# A nanobody interface on a PPOX class probable FMN-dependent enzyme

The surface covered by the nanobody comprised one face of a helix, an adjoining strand, nearby loops and part of a second helix. It belonged to a PPOX class probable FMN-dependent enzyme from Thermomonosporaceae. All structures and effects on binding described here came from computation, and none was measured.

Target sequence: MAGESLSDYEHDAVDSVERLREVYGEPNRLVIDKVADRLDATTARFVAASSLVIVGSQGADGRLDVSPRGGPPGFVRVLGERLLAMPDAKGNRRLDTLRNVAETGRVGMLFLVPGRPDTIRVNGRALISMRPELLERMPTEGGRPNAVLLVEPREVFMHCPRALNFSGAWKPEEWLAPGAAPSGGEMLAARMAELGRDLTAAHAEP

Starting nanobody (VHH) sequence: QVQLVESGGGLVQAGGSLRLSCAASGSLSNVIGAGWYRQAPGKQRELVAAIFLEGFIMYADSVKGRFTLSRDNAKNTVYLQMNSLKPEDTAVYYCNVATRREYWGQGTQVTVSS

Folding the sequences together gives this model.
């Protein structure tokens, strides 16, 4: 049984910023002025403390990707007030983020420090580098990276901690019991069954 | 145990100079950054200067061109050279080293008279 669809809501959708401003008003001066075009010492310090980053990217055809990246604190290196470097951890060779950056040179990043409700958004331009000297400087826990994502910040600002506070993300006592949500393995198995495929073939991935 | 010991603070006239030192008394591993903070009476503590893992150094805008952070790896020590001091620089200065844990010195008072 199909549920509702997006098309059910198109006839009266809000389709202009002007209409949104009629409801929300204008942002105050602080909200506008908090956005910087580079890292300052405090935002750079926050990036250097981060062990978890959500990365958004867009391909040339407009297709979006969002994926998490993680490592020990400081795995995203601060090379300058206008330059960050994130070594690419080895994964399943899907390459959605790297492909998008190769095509458009654009990335959005949301930096998290586990245990802290504050976050920093960094949006900007990006390049993929495979320069040997750079790869040697930036080992990951999985060894030498295959590539480094270089990011030139264009917008840098802190976010209100509301989402992390409301979600209880850093409060283990508020988390669901382990079995309350399906595991990744369960979801993969269900998808393979839908396709009529053997889960063993899916596990042949490196 | 690691202890950070600051020294070099004191009283100086406006336009003068001071050099702060911060020495670590034990071994530090997995250092992701180090730097100096300051706190004036009635104000929030603010970052003054930081050195990052790759060796890049950043300064607060209020001290750029006047303060210089450096380090001596052989002595496990970082320095903050403070030139052209202003009364607004009066504060307690704290050394900070970040690993998976955060280490703070006890603070050293800097007072700049007009």
């Amino acid at each position: 049984m199909a549920g509702e669809s997006l098309s059910d809501y198109e006839h009266d959708a809000v389709d202009s910023v002007e209409r949104l401003r009629e409801v929300y008003g204008e942002p105050n001066r602080l909200v506008i002025d908090k956005v910087a075009d580079r890292l300052d010492a405090t935002t750079a310090r926050f990036v250097a403390a981060s062990s978890l980053v959500i990365v958004g990217s867009q391909g040339a055809d407009g297709r979006l990707d969002v994926s998490p990246r993680g490592g020990p604190p400081g795995f995203v290196r601060v090379l300058g007030e206008r330059l960050l470097a994130m070594p690419d951890a080895k994964g399943n060779r899907r390459l959605d983020t790297l492909r998008n950056v190769a095509e458009t040179g654009r990335v959005g990043m949301l930096f998290l420090v586990p245990g802290r409700p504050d976050t920093i958004r960094v949006n900007g331009r990006a390049l993929i580098s495979m320069r040997p000297e750079l790869l040697e400087r930036m080992p990951t826990e999985g060894g030498r990276p295959n590539a480094v994502l270089l990011v030139e910040p264009r917008e840098v600002f802190m976010h209100c901690p509301r989402a992390l506070n409301f979600s209880g993300a850093w409060k283990p006592e508020e988390w669901l019991a382990p079995g309350a949500a399906p595991s990744g393995g369960e979801m993969l198995a269900a998808r393979m069954a839908e396709l009529g495929r053997d889960l063993t073939a899916a596990h042949a991935e490196p | 145990q690691v202890q950070l010991v600051e020294s070099g603070g004191g009283l100086v006239q406006a336009g003068g100079s001071l050099r702060l030192s911060c020495a670590a008394s034990g071994s530090l591993s997995n250092v992701i950054g180090a730097g100096w903070y300051r706190q004036a009476p009635g104000k929030q503590r603010e970052l003054v200067a930081a050195i990052f893992l790759e060796g890049f150094i950043m300064y607060a805008d209020s001290v750029k061109g006047r303060f210089t952070l450096s380090r001596d790896n052989a002595k496990n020590t970082v320095y903050l050279q403070m030139n052209s001091l202003k009364p607004e620089d009066t504060a307690v200065y704290y050394c900070n080293v970040a690993t998976r844990r955060e280490y703070w010195g006890q603070g050293t008072q800097v007072t700049v008279s007009s």

Residues were numbered sequentially along each chain, not by an antibody scheme. On the target, the main helix presented A41, T42, A44, R45, A48 and A49, and the strand ran from R77 to G80. P73, G74, E81 and E141 lay in loops, and R137 in the second helix. Each variant was made from the best design so far and compared with it, and every replacement was in the binder.

## CDR2 and CDR3 across the site

The first variant combined E54K and F56I in CDR2 with R100K and E102L in CDR3. Binder E54 had formed salt bridges with target R77 and R137, and F56 had lain along target L79, G80 and E81. Binder R100 had rested on target P73, while E102 had paired with target R45. Predicted affinity was much lower, and the starting design was retained. The variant could not be placed reliably on the target. Removing acidic partners from the target's arginines was a plausible cause, although the replacements were not separated.

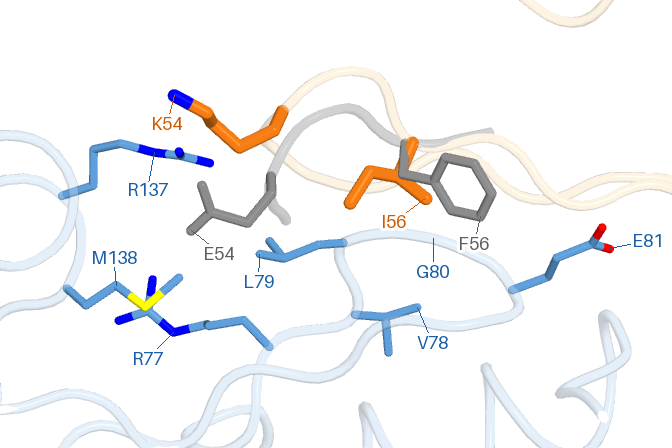
E54K and F56I near target R77, L79, E81 and R137, with the variant laid onto the earlier design's pose (old side chains gray, new ones orange, target residues blue). Here and below, any dashes link polar atoms that lie close in one sampled model; some don't hold up in repeat predictions, and the text doesn't count them.

L53F and A98F introduced aromatic rings in CDR2 and CDR3. Binder L53 had leaned against target R77, and A98 had only grazed target R45. The pair left predicted affinity essentially unchanged and was not kept. F98 settled against target R45 and A49, whereas F53 made only glancing contact with target R77 and R137. A gain at one position may have offset a loss at the other, or both may have mattered little.

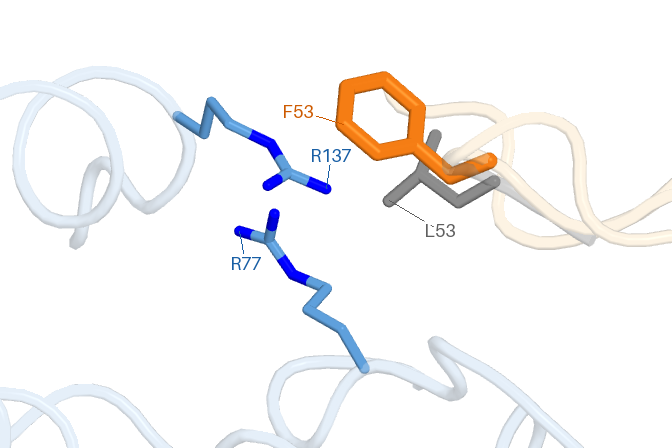
L53F beside target R77 and R137.

Within CDR2, L53I altered the leucine lying against target R77, and Y59L altered a tyrosine that just reached target A41. No appreciable change in predicted affinity followed, so the starting design stood. I53 had no persistent contact with the target, and L59 remained at the fringe of target A41. Neither original side chain appeared to contribute much.

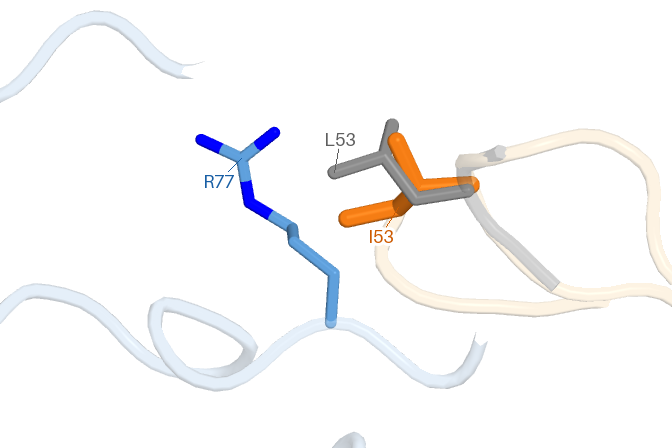
L53I beside target R77.

The next variant carried E54R and R100G. Binder E54 had contacted target L79 as well as pairing with R77 and R137, and binder R100 had met target P73. The result was a much lower predicted affinity, and the variant was discarded. No dependable binding arrangement emerged. An arginine at position 54 would probably be repelled by the target arginines that had attracted the glutamate, though glycine might also have loosened CDR3.

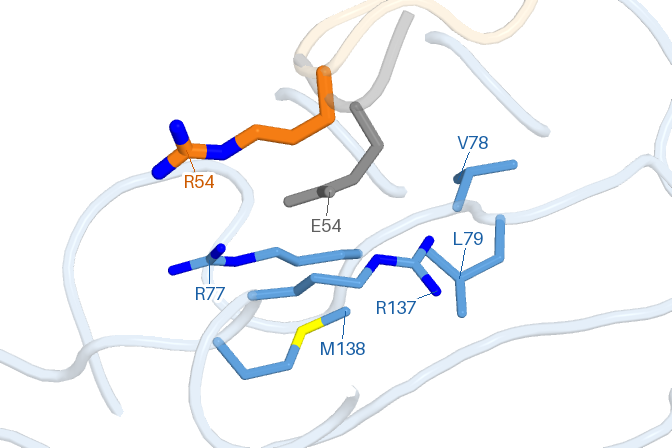
E54R among target R77, V78, L79, R137 and M138.

## The helix face and the adjoining strand

F52I was tested alone. This CDR2 phenylalanine had nestled against A44, R45 and A48 of the target helix and V78 of the strand. Predicted affinity was lower with isoleucine, so phenylalanine stayed. The variant's position on the target was uncertain. Alanines leave room on a helix face for a broad side chain, and the smaller, branched isoleucine probably could not span helix and strand as the ring had.

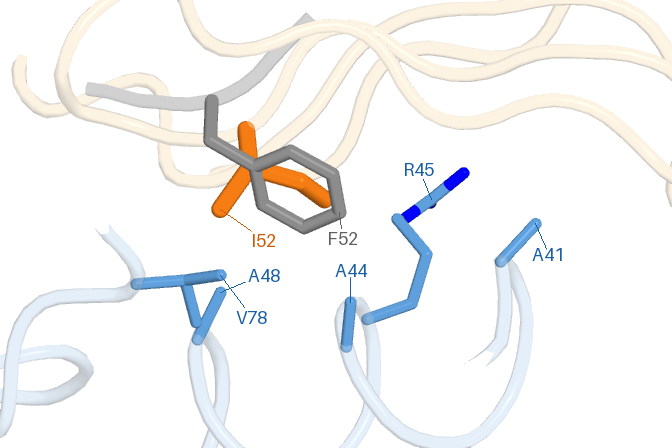
F52I facing target A41, A44, R45, A48 and V78.

I32V shortened the CDR1 residue resting on target P73, and F56R replaced the ring lying over target L79, G80 and E81. Together they gave a much lower predicted affinity, and neither was adopted. The modelled complex was too uncertain for new contacts to be assigned. A long, charged side chain may have suited the nonpolar stretch at target L79 and G80 poorly, despite the nearby glutamate, but an effect of I32V could not be excluded.

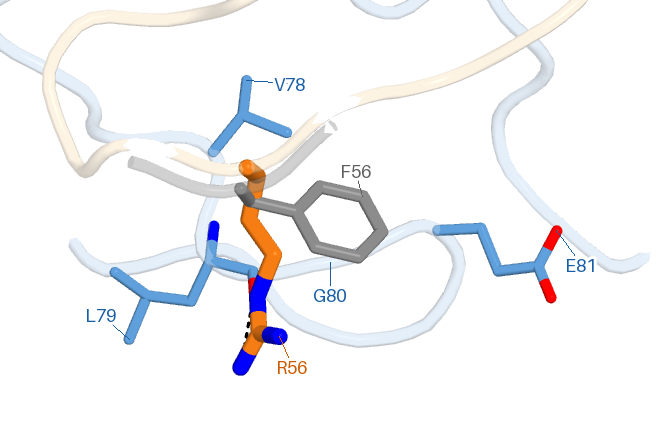
F56R alongside target V78, L79, G80 and E81.

Another variant brought together F52Y, L53F, A98Y and E102I. Binder F52 had sat between helix and strand, with L53 against target R77. Binder A98 had brushed target R45, and E102 had formed a salt bridge with it. Predicted affinity fell far below that of the starting design, which remained in place. No reliable complex was obtained. Burial of a tyrosine hydroxyl at position 52, crowding at position 98 and loss of the charge pair were all possible explanations.

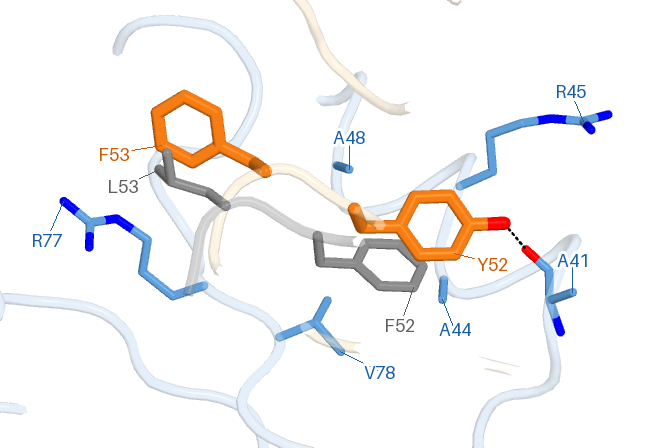
F52Y and L53F near target A44, R45, A48, R77 and V78.

The single replacement L53T put a small polar residue where leucine had contacted target R77. Predicted affinity stayed about level, and the replacement was not carried forward. T53 made no lasting contact, while binder I32 gained contact with target A48 and A49. The leucine's contact therefore seemed dispensable, although the adjustment in CDR1 may have compensated for its loss.

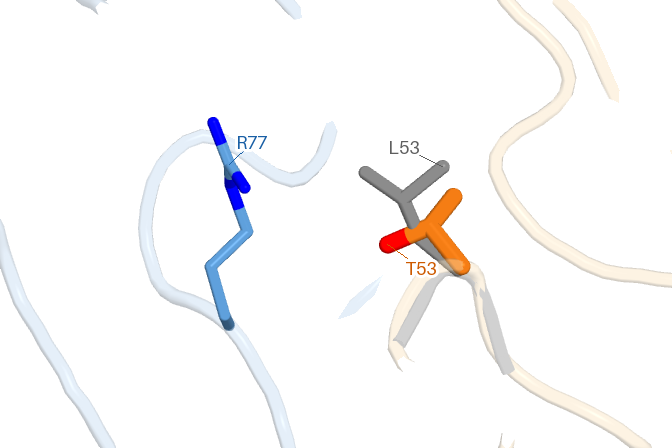
L53T beside target R77.

## CDR3 and its neighbours along the helix and loops

R100E reversed the charge of the CDR3 residue that had lain against target P73. This lowered predicted affinity, and arginine was retained. E100 did not engage the target consistently. The shorter glutamate probably offered less surface to the proline, and its charge may have been unfavorable near target E141.

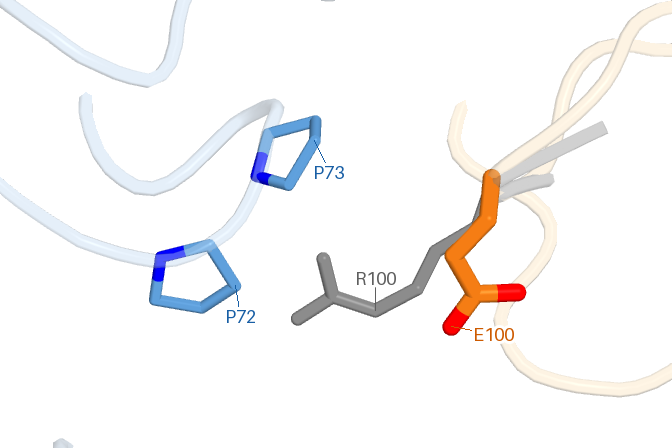
R100E near target P72 and P73.

A98L, also made alone, enlarged the CDR3 alanine that had scarcely reached target R45. Predicted affinity was much higher, and this variant became the best design so far. L98 fitted against target R45 and A49, suggesting that it filled a gap beside the alanine and the hydrocarbon portion of the arginine. In this design, binder R100 also formed a salt bridge with target E141. Phenylalanine at position 98 had reached the same helix residues without a net benefit, so leucine's shape may have fitted better, although the accompanying L53F clouded that comparison.

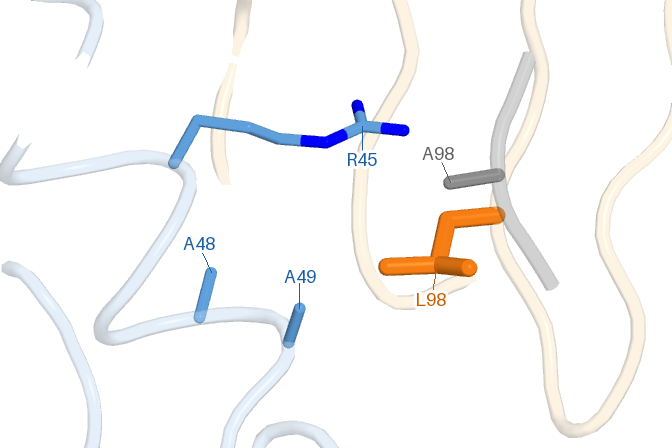
A98L facing target R45, A48 and A49.

On the design carrying L98, the replacements E54V, F56W, L98F and R100S were made together. Binder E54 had paired with target R77 and R137, and F56 had covered target V78 through E81. Binder L98 had contacted target R45 and A49, and R100 had paired with target E141. The variant had a much lower predicted affinity and was set aside. Its placement could not be established. Lost salt bridges in both loops could have accounted for this, as could the larger rings at positions 56 and 98.

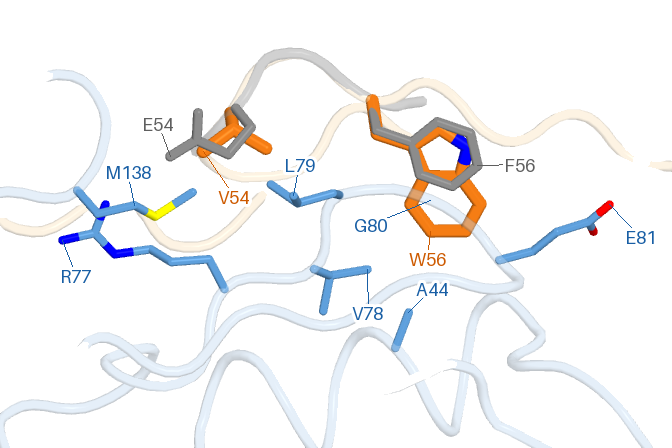
F56W and E54V near target R77, V78, L79, G80, E81 and M138.

F52V, L53P, L98F and R100K came next. In CDR2, F52 had linked the target helix to V78, and L53 had touched target R77. In CDR3, L98 had lain on the helix, and R100 had engaged target E141. Predicted affinity was again much lower, leaving the best design so far unchanged. With no trustworthy arrangement to inspect, the cause remained open. Valine probably underfilled the space at position 52, and proline may have distorted the CDR2 backbone.

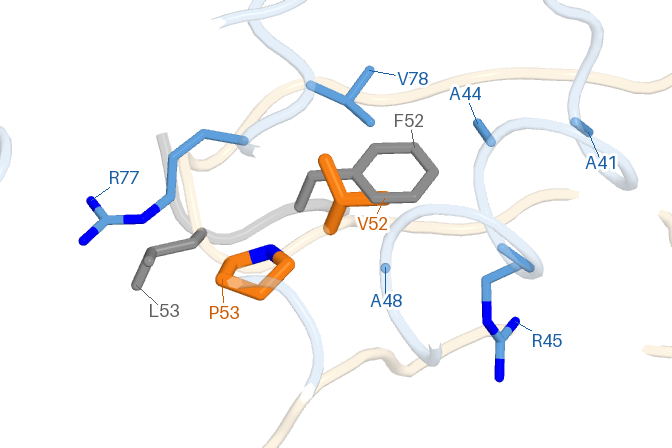
F52V and L53P near target A44, R45, A48, R77 and V78.

N96V and R100L exchanged polar CDR3 residues for hydrophobic ones. Binder N96 had made a hydrogen bond to target R45, and R100 a salt bridge to target E141. A large drop in predicted affinity resulted, and both original residues were kept. V96 only skimmed target R45, while L100 lay against target P73. Neither new side chain could reproduce the polar interactions, and nonpolar contact with the proline apparently did not make up for them. The share due to each replacement was unresolved.

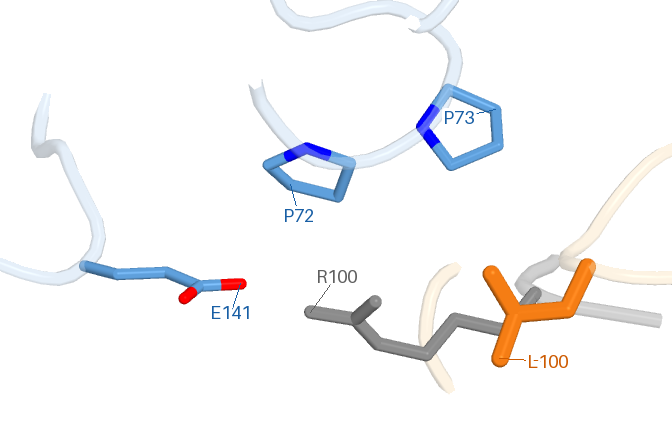
R100L near target P72, P73 and E141.

## CDR1 and the adjacent binder loops

I32Q in CDR1 was combined with F52L, L53F and F56N in CDR2. Binder I32 had contacted target P73 and G74, F52 had lain between helix and strand, and L53 and F56 had lined the target from R77 to E81. Relative to the best design so far, predicted affinity was much lower, and the variant was dropped. Its mode of binding was poorly defined. Polar amides at positions 32 and 56, together with loss of the ring at 52, probably removed too much nonpolar contact.

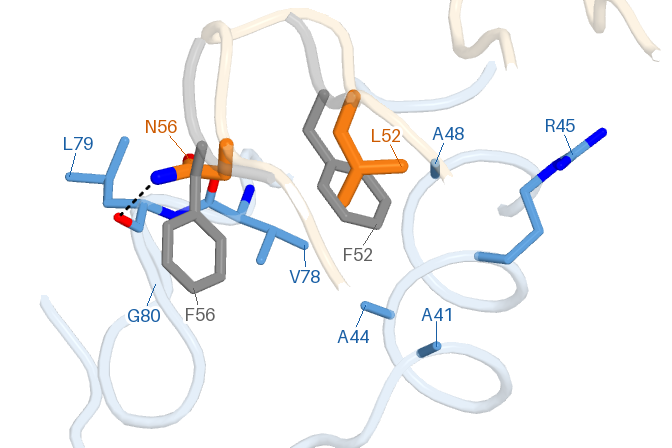
F52L and F56N near target A44, R45, A48, V78, L79 and G80.

A further variant paired I32P with T99S. Binder I32 had rested on target P73 and G74, whereas T99 in CDR3 had made no sustained contact. Predicted affinity was higher, and both replacements were carried forward alongside L98. P32 preserved the contacts with target P73 and G74, and S99 lightly touched P73. Elsewhere, binder framework residue Y37 came against target R45, and L98 extended to target A48. The benefit may have arisen from a closer seating on the helix, but it could not be assigned to either replacement.

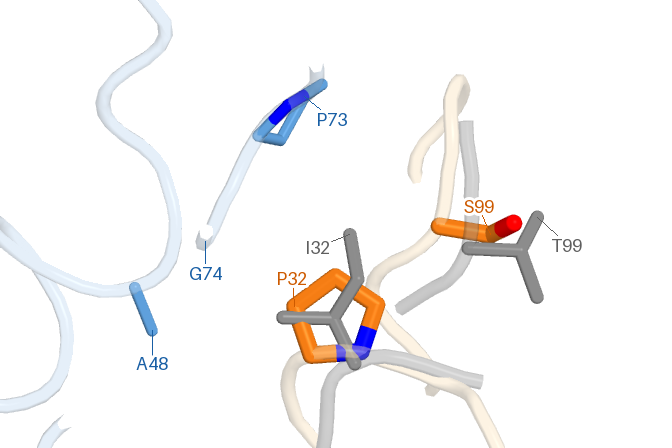
I32P and T99S near target A48, P73 and G74.

P32A and G33A in CDR1 were then introduced with L53I and F56V in CDR2. Binder P32 had contacted target P73 and G74, and G33 had lacked a stable contact. Binder L53 had met target R77, and F56 had stretched from target V78 to E81. The combination raised predicted affinity and became the best design so far. A32 retained target P73, A33 just reached target R45 and A48, I53 lay against target R77, and V56 covered target L79 and G80. Binder M58 gained contact with target A44 and E81. Smaller nonpolar residues at 32 and 56 may have let the loops settle differently, although the contacts alone did not clearly explain the improvement.

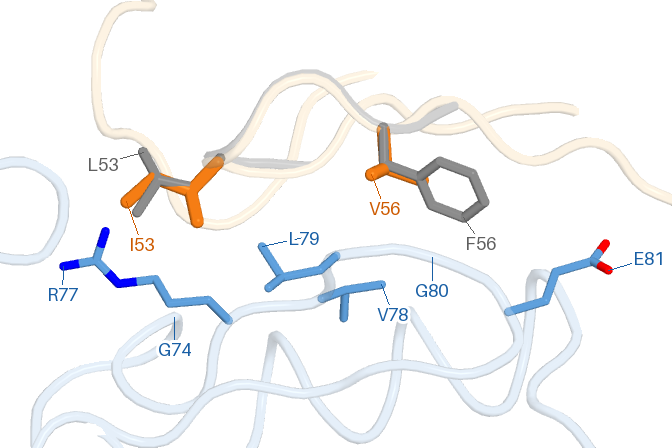
F56V and L53I alongside target R77, V78, L79, G80 and E81.

## The complete interface

That last variant was the best design overall. It differed from the starting nanobody by I32A, G33A, L53I, F56V, A98L and T99S. Its predicted affinity was much higher than at the start, and its interface was modelled with confidence.

Final nanobody sequence: QVQLVESGGGLVQAGGSLRLSCAASGSLSNVAAAGWYRQAPGKQRELVAAIFIEGVIMYADSVKGRFTLSRDNAKNTVYLQMNSLKPEDTAVYYCNVLSRREYWGQGTQVTVSS

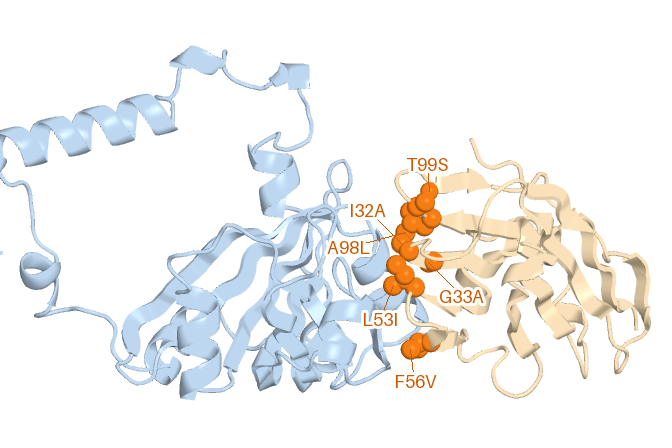
The whole final complex, with the target in pale blue, the binder in pale orange and the side chains that differ from the start as orange spheres.

The predictions favored a binder that covered the alanine-rich target helix with well-fitted nonpolar side chains. Leucine at binder position 98 gave the only gain traced to a single replacement, and phenylalanine at 52 connected helix to strand. Binder L47 and M58 covered the region around target A41 but were never varied. Positions 32 and 56 accommodated smaller nonpolar residues in combination, and position 53 tolerated leucine, isoleucine or threonine.

Around this core, the predictions favored complementary polar groups. These were a glutamate at binder position 54 for target R77 and R137, an arginine at 100 for target E141, and binder Y37, N96 and E102 around target R45. The clearest replacements to avoid were F52I and R100E, each of which lowered predicted affinity alone. Combined variants also argued, less directly, against other residues at 52, loss of the acid at 54 or 102, a hydrophobic residue at 96, and polar or charged side chains at 32 and 56.